# Editing an antibody Fv against osmotically-inducible protein Y

Target, bacterial osmotically-inducible protein Y: MRNSYRKWMIVMIMVTFMAGLMACQTPAGRSAGGVVDDSTITSKVKAKLFGDESLSGFAIDVDTFKGEVTLTGGVKTEADIQHATELAKQVEGVKNVNNFLKVKK

Starting Fv: VH: EVQLVESGGGLVQPGGSLRLSCAASGFTSSRGITHWVRQAPGKGLEWVASISLGSDDTYYADSVKGRFTISADTSKNTAYLQMNSLRAEDTAVYYCARLDVVMETLELTYYWGQGTLVTVSS VL: DIQMTQSPSSLSASVGDRVTITCRASQSFPSDLAWYQQKPGKAPKLLIYSSAILASGVPSRFSGSRSGTDFTLTISSLQPEDFATYYCQQFRRHRVTFGEGTKVEIK

In silico complex, binder last:
Amino acid sequence: MRNSYRKWMIVMIMVTFMAGLMACQTPAGRSAGGVVDDSTITSKVKAKLFGDESLSGFAIDVDTFKGEVTLTGGVKTEADIQHATELAKQVEGVKNVNNFLKVKK
Amino acid sequence: EVQLVESGGGLVQPGGSLRLSCAASGFTSSRGITHWVRQAPGKGLEWVASISLGSDDTYYADSVKGRFTISADTSKNTAYLQMNSLRAEDTAVYYCARLDVVMETLELTYYWGQGTLVTVSS
Amino acid sequence: DIQMTQSPSSLSASVGDRVTITCRASQSFPSDLAWYQQKPGKAPKLLIYSSAILASGVPSRFSGSRSGTDFTLTISSLQPEDFATYYCQQFRRHRVTFGEGTKVEIK
């Protein structure tokens, strides 16, 4: 495949669109029924990555659909790819992490 | 106390150059992403450039690509915007903005400076 | 690039009114959309991030929501200090995009 990354981006766009149609709306921005919503998961994963010393300078895109977190973008080393996955898994409500991060030269 | 202070604005003729600085103080981390955002008189906000402080990756709006260069000196907690080949349409208040994180709560905080005016006029 | 179409461009309302401002993204991405308030002569102030999360210190009369590519900022009971221009902002693929702004005038 010339551009397997592009194929995953297309799939992510379609999944995110469906998740956006199903997104819970609340006046105070809180999840209903005690389930951590995808917006909160995305925000906390993004915060955890930005707060990490080895990852804080990288623009990592974070997308969440029904607790499935997807990471795209670039990092410095292959060890950072695994590290980002571990950090994302620490966030409450994360069911799985789909990591499409690439090492940037 | 967290603070971002822009400096280096002023009056410059078309085709001239200016270097803006964004000095950060009071931040718990010297890392993250710093943005330059400008606002022409009576107009909306326009993103100009960004730098990822840990990786030094840079990103530019199409309107400034090739003319502006963003950089940072993390030892001084300062980001810079070198502006070359200035045009009248570059006249604006230039803000720097920086994302910070409270790790205990995972809350995102976004800080802005007060801006520095750049006027490009004959 | 993702385009953000913000509406209305301006509105006038009375103290106590419910005000709604909308941004529409040109593409369907999961996005970290933020809402900012800007008063004349001041830097922008963050109100809402991640489409719906209220920033620290922001009054509870402000709320954000999302339906598909439509993002909404609501002020449940407009106050005199809410006179300002409001901007949506999206960060995606290392780029930042602002809406054109909505000027809110108090009658």

The site joined a helical face of the target, bearing K44, K46, A47, K48 and F50, to the loop and strand from S56 to D63. Heavy-chain CDR-H3 lay along the helix, CDR-H2 met the loop, and the light chain reached K46 and the strand. Numbering runs sequentially along each chain.

All structures and changes in binding described here were predicted, not measured. Each variant was compared with the incumbent, the best design up to that point.

## Heavy-chain L108K

Heavy-chain L108K ranked far worse. The CDR-H3 leucine had packed against target A47, and the lysine variant could not be placed reliably. A positive charge probably suited neither that nonpolar contact nor the nearby target K46.

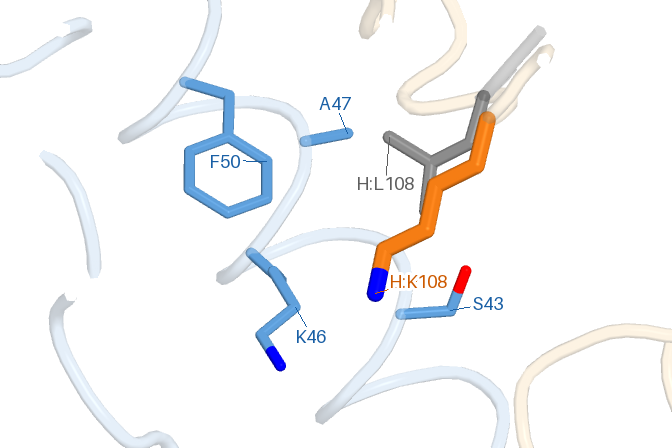
Heavy-chain L108K overlaid on the earlier pose near target S43, K46, A47 and F50, with the old side chain gray, the new orange and target residues blue. Throughout, dashed lines are the polar contacts of just the one model drawn; a bond that most other predictions lack is treated as absent in the text.

## Light-chain S28D and P30R

Light-chain S28D with P30R left predicted binding about the same. In CDR-L1, position 28 made no lasting contact either way, while arginine kept proline's packing against target D63 and added F65. The shifted pose brought further contacts with target S56 and F50, without evident benefit.

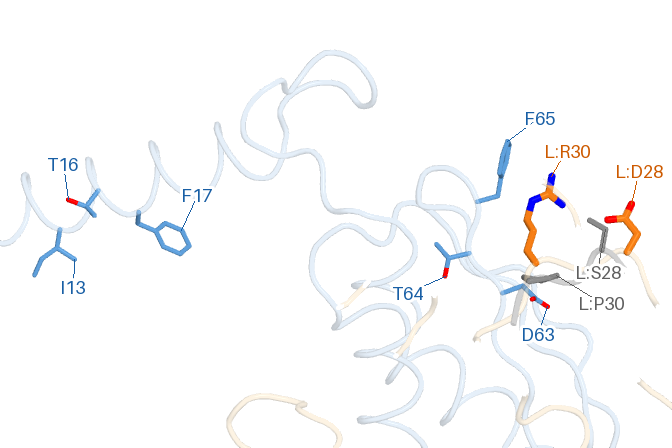
Light-chain P30R and S28D with target F17, D63, T64 and F65.

## Light-chain S28N and Y49N

With light-chain S28N and Y49N, the ranking hardly moved. Position 28 again had no steady partner, and framework position 49 only grazed target S43 as either residue, suggesting that the tyrosine ring contributed little.

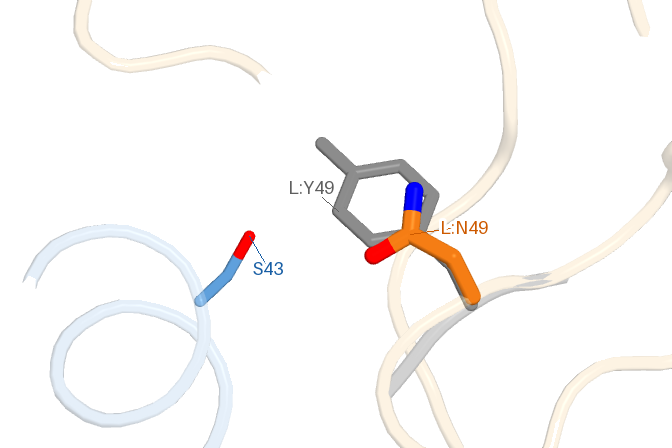
Light-chain Y49N beside target S43, with the old binder overlaid on the new pose.

## Light-chain R92I

Light-chain R92I was expected to be a weaker binder. The CDR-L3 arginine had formed a salt bridge with target D61, which isoleucine cannot do. That loss may have mattered, although the variant's pose was too uncertain to interpret.

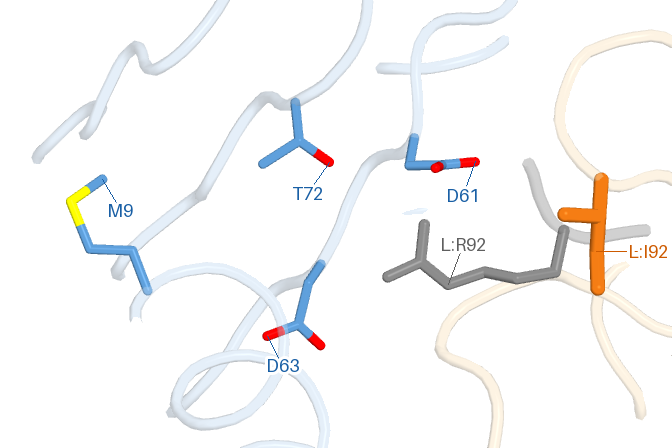
Light-chain R92I with target D61, D63 and T72.

## Heavy-chain L108N

Predicted binding was weaker with heavy-chain L108N. Leucine's packing against target A47 gave way to an unreliable pose. Since a neutral polar residue also fared poorly, the position seemed to need nonpolar bulk.

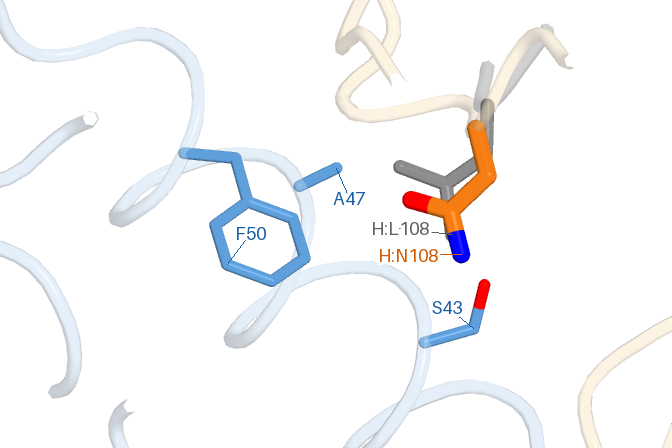
Heavy-chain L108N overlaid on the earlier pose near target S43, A47 and F50.

## Light-chain F91W

Light-chain F91W ranked about level with the incumbent. The CDR-L3 phenylalanine had only brushed target K46, whereas tryptophan packed against F50 and F58. In the shifted pose, heavy-chain D57 also hydrogen-bonded to target S56. The contacts did not explain the lack of improvement.

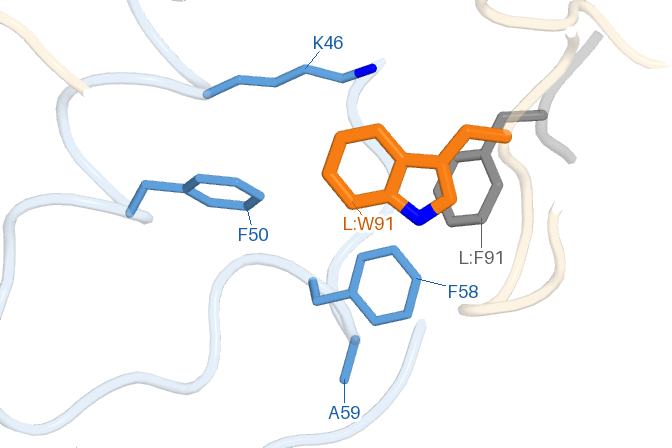
Light-chain F91W with target K46, F50, F58 and A59.

## Heavy-chain S55N and light-chain F91E

Heavy-chain S55N with light-chain F91E ranked better and became the incumbent. The CDR-H2 serine had skimmed target F58, while the longer asparagine hydrogen-bonded to the G57 backbone. Light-chain position 91 lost its faint touch on target K46, and heavy-chain I33 left F50 as the pose moved. The hydrogen bond plausibly helped, but neither edit was tested alone.

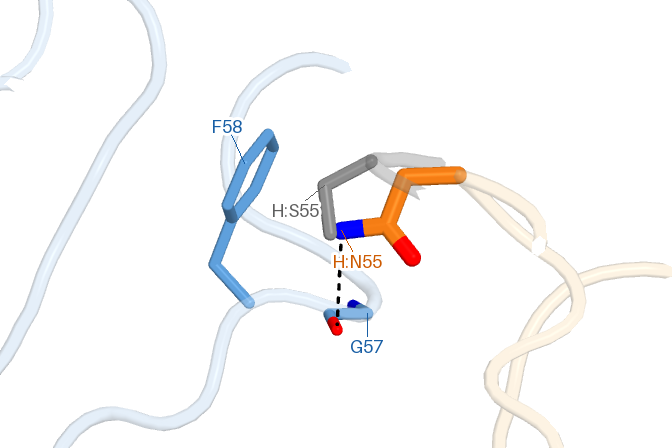
Heavy-chain S55N beside target G57 and F58.

## Heavy-chain G32N and L108V

The variant with heavy-chain G32N and L108V was expected to be a weaker binder. In CDR-H1, asparagine lost glycine's marginal contacts with target F50 and S56. Valine, shorter than leucine, only just reached target A47 and S43. The pose shifted and heavy-chain N55 lost its bond to target G57; either edit could have been responsible.

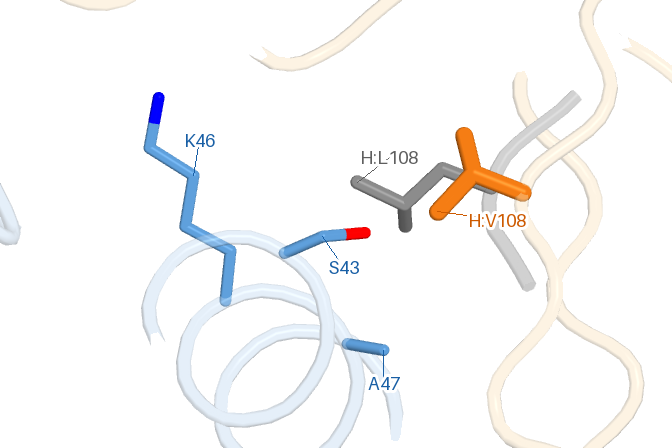
Heavy-chain L108V with target S43, K46 and A47.

## Heavy-chain V101L and light-chain R92K

Heavy-chain V101L and light-chain R92K made no clear difference to predicted binding. The CDR-H3 leucine kept target F50 but lost A47, and lysine reduced the salt bridge with target D61 to a glancing contact. The shifted heavy chain gained packing on target K46 and F50 while giving up contacts with K44 and G51, perhaps an even trade.

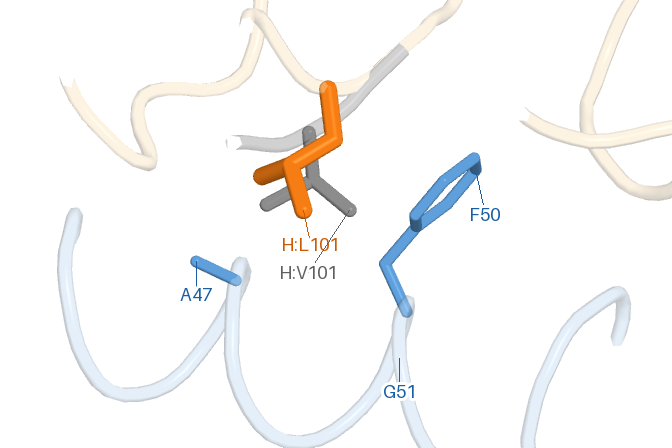
Heavy-chain V101L with target A47, F50 and G51.

## Heavy-chain D57E and light-chain Y49W

Combining heavy-chain D57E with light-chain Y49W gave weaker predicted binding. Glutamate preserved the CDR-H2 salt bridge with target K104, and tryptophan packed against target S43, which tyrosine had only grazed. The pose moved, and heavy-chain L108 gained target F50. Nothing in these contacts accounted for the decline.

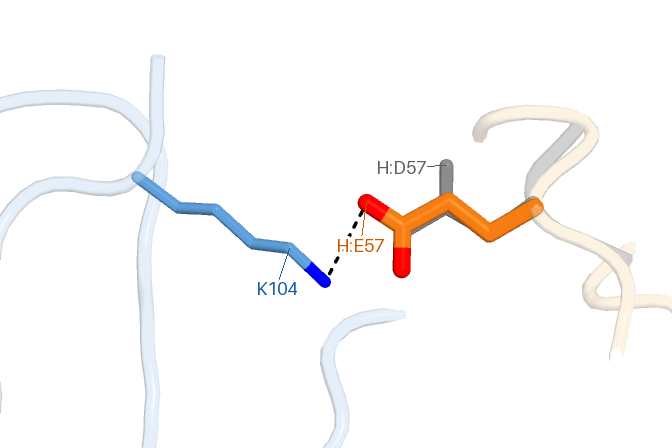
Heavy-chain D57E beside target K104.

## Heavy-chain T105Y and light-chain S31E

Heavy-chain T105Y with light-chain S31E ranked worse. CDR-H3 position 105 kept its backbone hydrogen bond to target K44, but the CDR-L1 glutamate lost serine's slight contacts with target V62 and D63 as the pose shifted. Repulsion from the acidic strand was a possible cause, though the tyrosine could not be excluded.

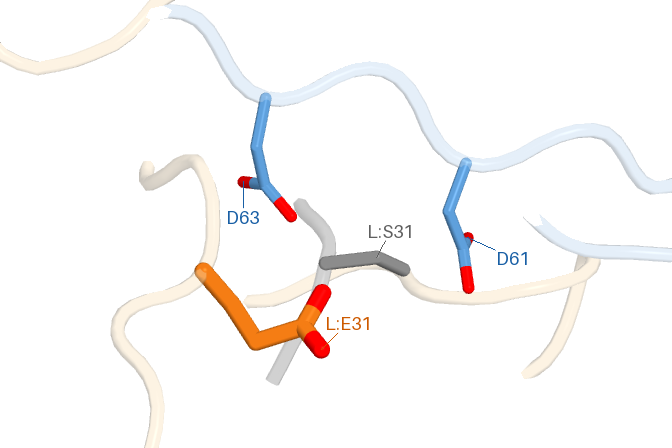
Light-chain S31E near target D61 and D63.

## Light-chain R93Q

Light-chain R93Q was expected to be a stronger binder and was carried forward. The CDR-L3 arginine had packed against target A59 and D61, forming a salt bridge with the latter. Glutamine kept the packing and replaced the bridge with hydrogen bonds to D61 and the A59 backbone. Its amide, both donor and acceptor, probably matched this strand edge better. Heavy-chain L108 also gained packing on target K46.

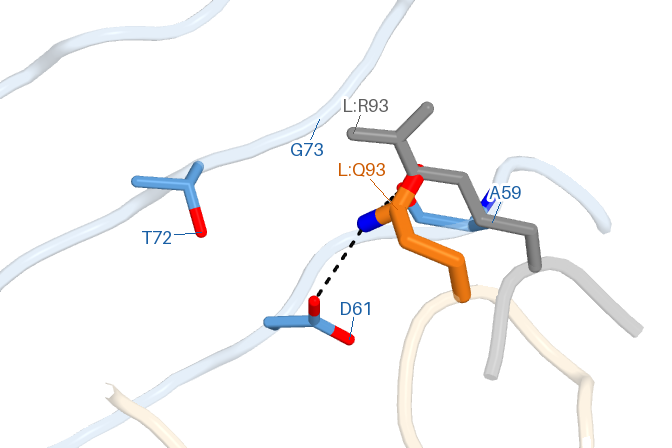
Light-chain R93Q with target A59, D61, T72 and G73.

## Heavy-chain L108I and light-chain D32Q

The ranking was essentially unchanged by heavy-chain L108I and light-chain D32Q. Isoleucine packed against target S43 and K46 rather than K46 and A47, and the CDR-L1 glutamine replaced a salt bridge to K46 with packing. Isoleucine probably preserved enough nonpolar bulk, and the bridge appeared dispensable in this combination.

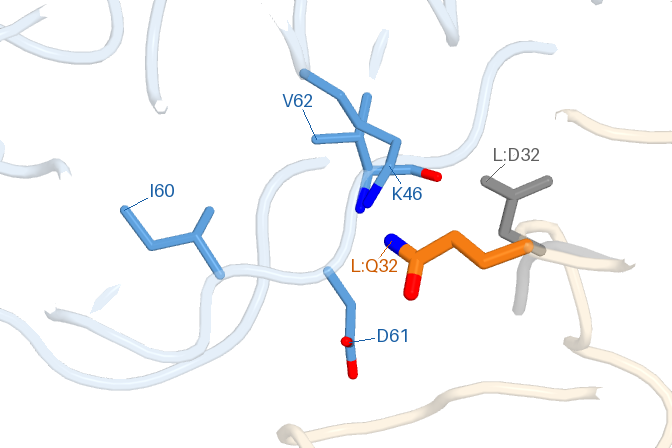
Light-chain D32Q with target K46, I60, D61 and V62.

## Heavy-chain L99F and light-chain I53V

Predicted binding was stronger with heavy-chain L99F and light-chain I53V, and both entered the incumbent. The CDR-H3 phenylalanine packed against target F50, as leucine had, while the CDR-L2 valine kept target S39 but lost T40. In the shifted pose, heavy-chain R31 reached F50 and light-chain R92 lost its bridge to target D61. Aromatic packing may have helped, but the edits were not separated.

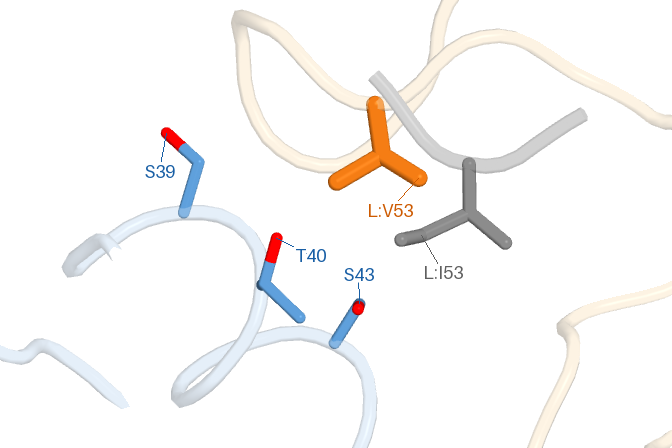
Light-chain I53V with target S39, T40 and S43.

## Heavy-chain D100V and V101N

Heavy-chain D100V and V101N together ranked worse. CDR-H3 position 100 stayed at the fringe of target F50. Asparagine kept F50 but traded packing on target A47 for a hydrogen bond to its backbone. The pose moved, pulling heavy-chain R31 off F50 and M103 off target G51. The new bond apparently did not repay the lost packing.

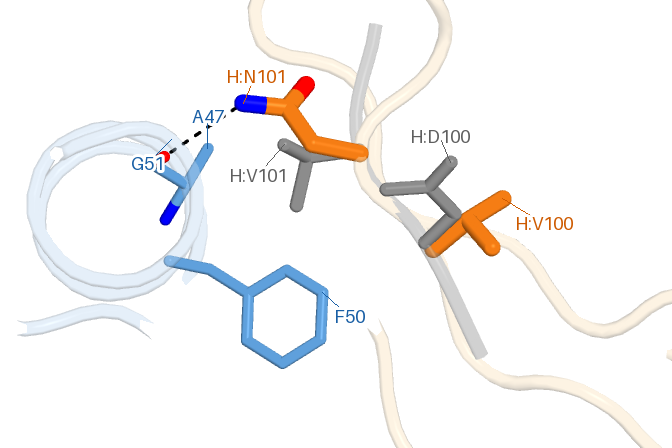
Heavy-chain V101N and D100V near target A47, F50 and G51, with the old binder overlaid on the new pose.

## Heavy-chain R31Y and light-chain H94F

Heavy-chain R31Y with light-chain H94F was expected to bind about as well as the incumbent. As the pose shifted, the CDR-H1 tyrosine left target F50, packing on S56 and hydrogen-bonding to the G51 backbone. The CDR-L3 phenylalanine extended histidine's contact with target A59 to G57 and F58. Gains and losses may have cancelled.

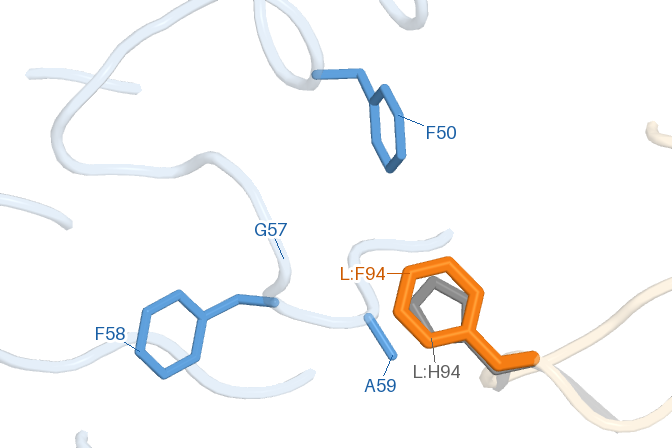
Light-chain H94F near target F50, G57, F58 and A59, with the old binder overlaid on the new pose.

## Heavy-chain L106E

Predicted binding held steady with heavy-chain L106E. The CDR-H3 leucine had packed against target K44, A47 and K48. In a shifted pose, glutamate kept A47, lost K44 and formed a salt bridge with K48. Lysine offers both a hydrocarbon stem and a charged tip, which may explain why either residue served.

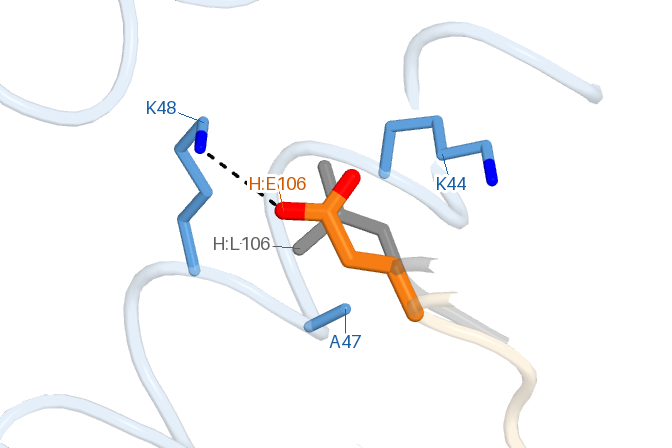
Heavy-chain L106E with target K44, A47 and K48.

## Heavy-chain G32A and light-chain H94N

Heavy-chain G32A and light-chain H94N ranked much like the incumbent. Alanine, like glycine, only brushed target F50, while asparagine kept target A59 and added a hydrogen bond to the G57 backbone. The pose shift brought heavy-chain R31 onto target G51 but took light-chain P30 off D61, possibly offsetting any gain.

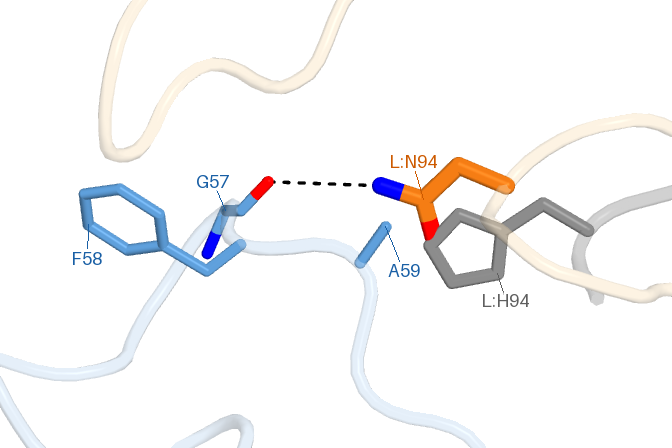
Light-chain H94N with target G57, F58 and A59.

## The final design

The best design carried heavy-chain S55N and L99F with light-chain I53V, F91E and R93Q. It ranked far better than the start, and its interface was predicted with confidence.

Final Fv: VH: EVQLVESGGGLVQPGGSLRLSCAASGFTSSRGITHWVRQAPGKGLEWVASISLGNDDTYYADSVKGRFTISADTSKNTAYLQMNSLRAEDTAVYYCARFDVVMETLELTYYWGQGTLVTVSS VL: DIQMTQSPSSLSASVGDRVTITCRASQSFPSDLAWYQQKPGKAPKLLIYSSAVLASGVPSRFSGSRSGTDFTLTISSLQPEDFATYYCQQERQHRVTFGEGTKVEIK

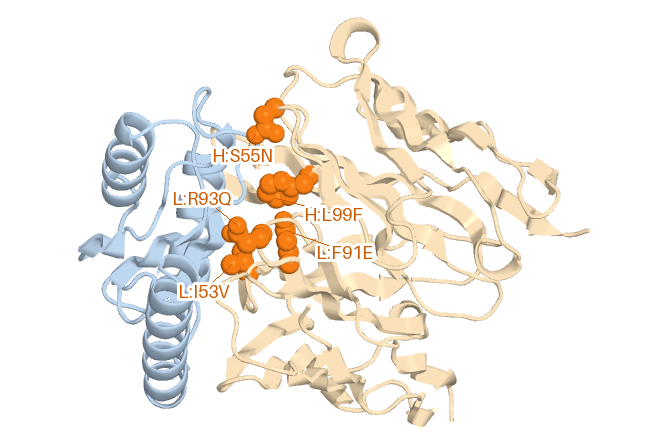
The final complex, with the target pale blue, the binder pale orange and side chains differing from the start as orange spheres.

## What this target wants

On the target helix, the predictions favored nonpolar packing around A47 and F50. Heavy-chain I33, F99 and V101 covered F50, joined by R31, while V101, L106 and L108 covered A47. Position 108 suited leucine or, in a paired edit, isoleucine, whereas 106 accepted either leucine or a glutamate reaching target K48.

Along the target loop and strand, they favored hydrogen bonding. Light-chain Q93, against target A59 and D61, was the only improvement isolated to one edit. Heavy-chain S52 and N55 bonded to the target G57 backbone. Salt bridges joined heavy-chain D57 to target K104, and light-chain D32 and R66 to target K46 and D63, though none was shown to be essential.

The predictions argued most clearly against lysine or asparagine at heavy-chain 108 and isoleucine at light-chain 92. Paired edits also cast doubt on asparagine at heavy-chain 101 and glutamate at light-chain 31. Extra aromatic contact at light-chain 49, 91 or 94 brought no predicted gain in the variants tried.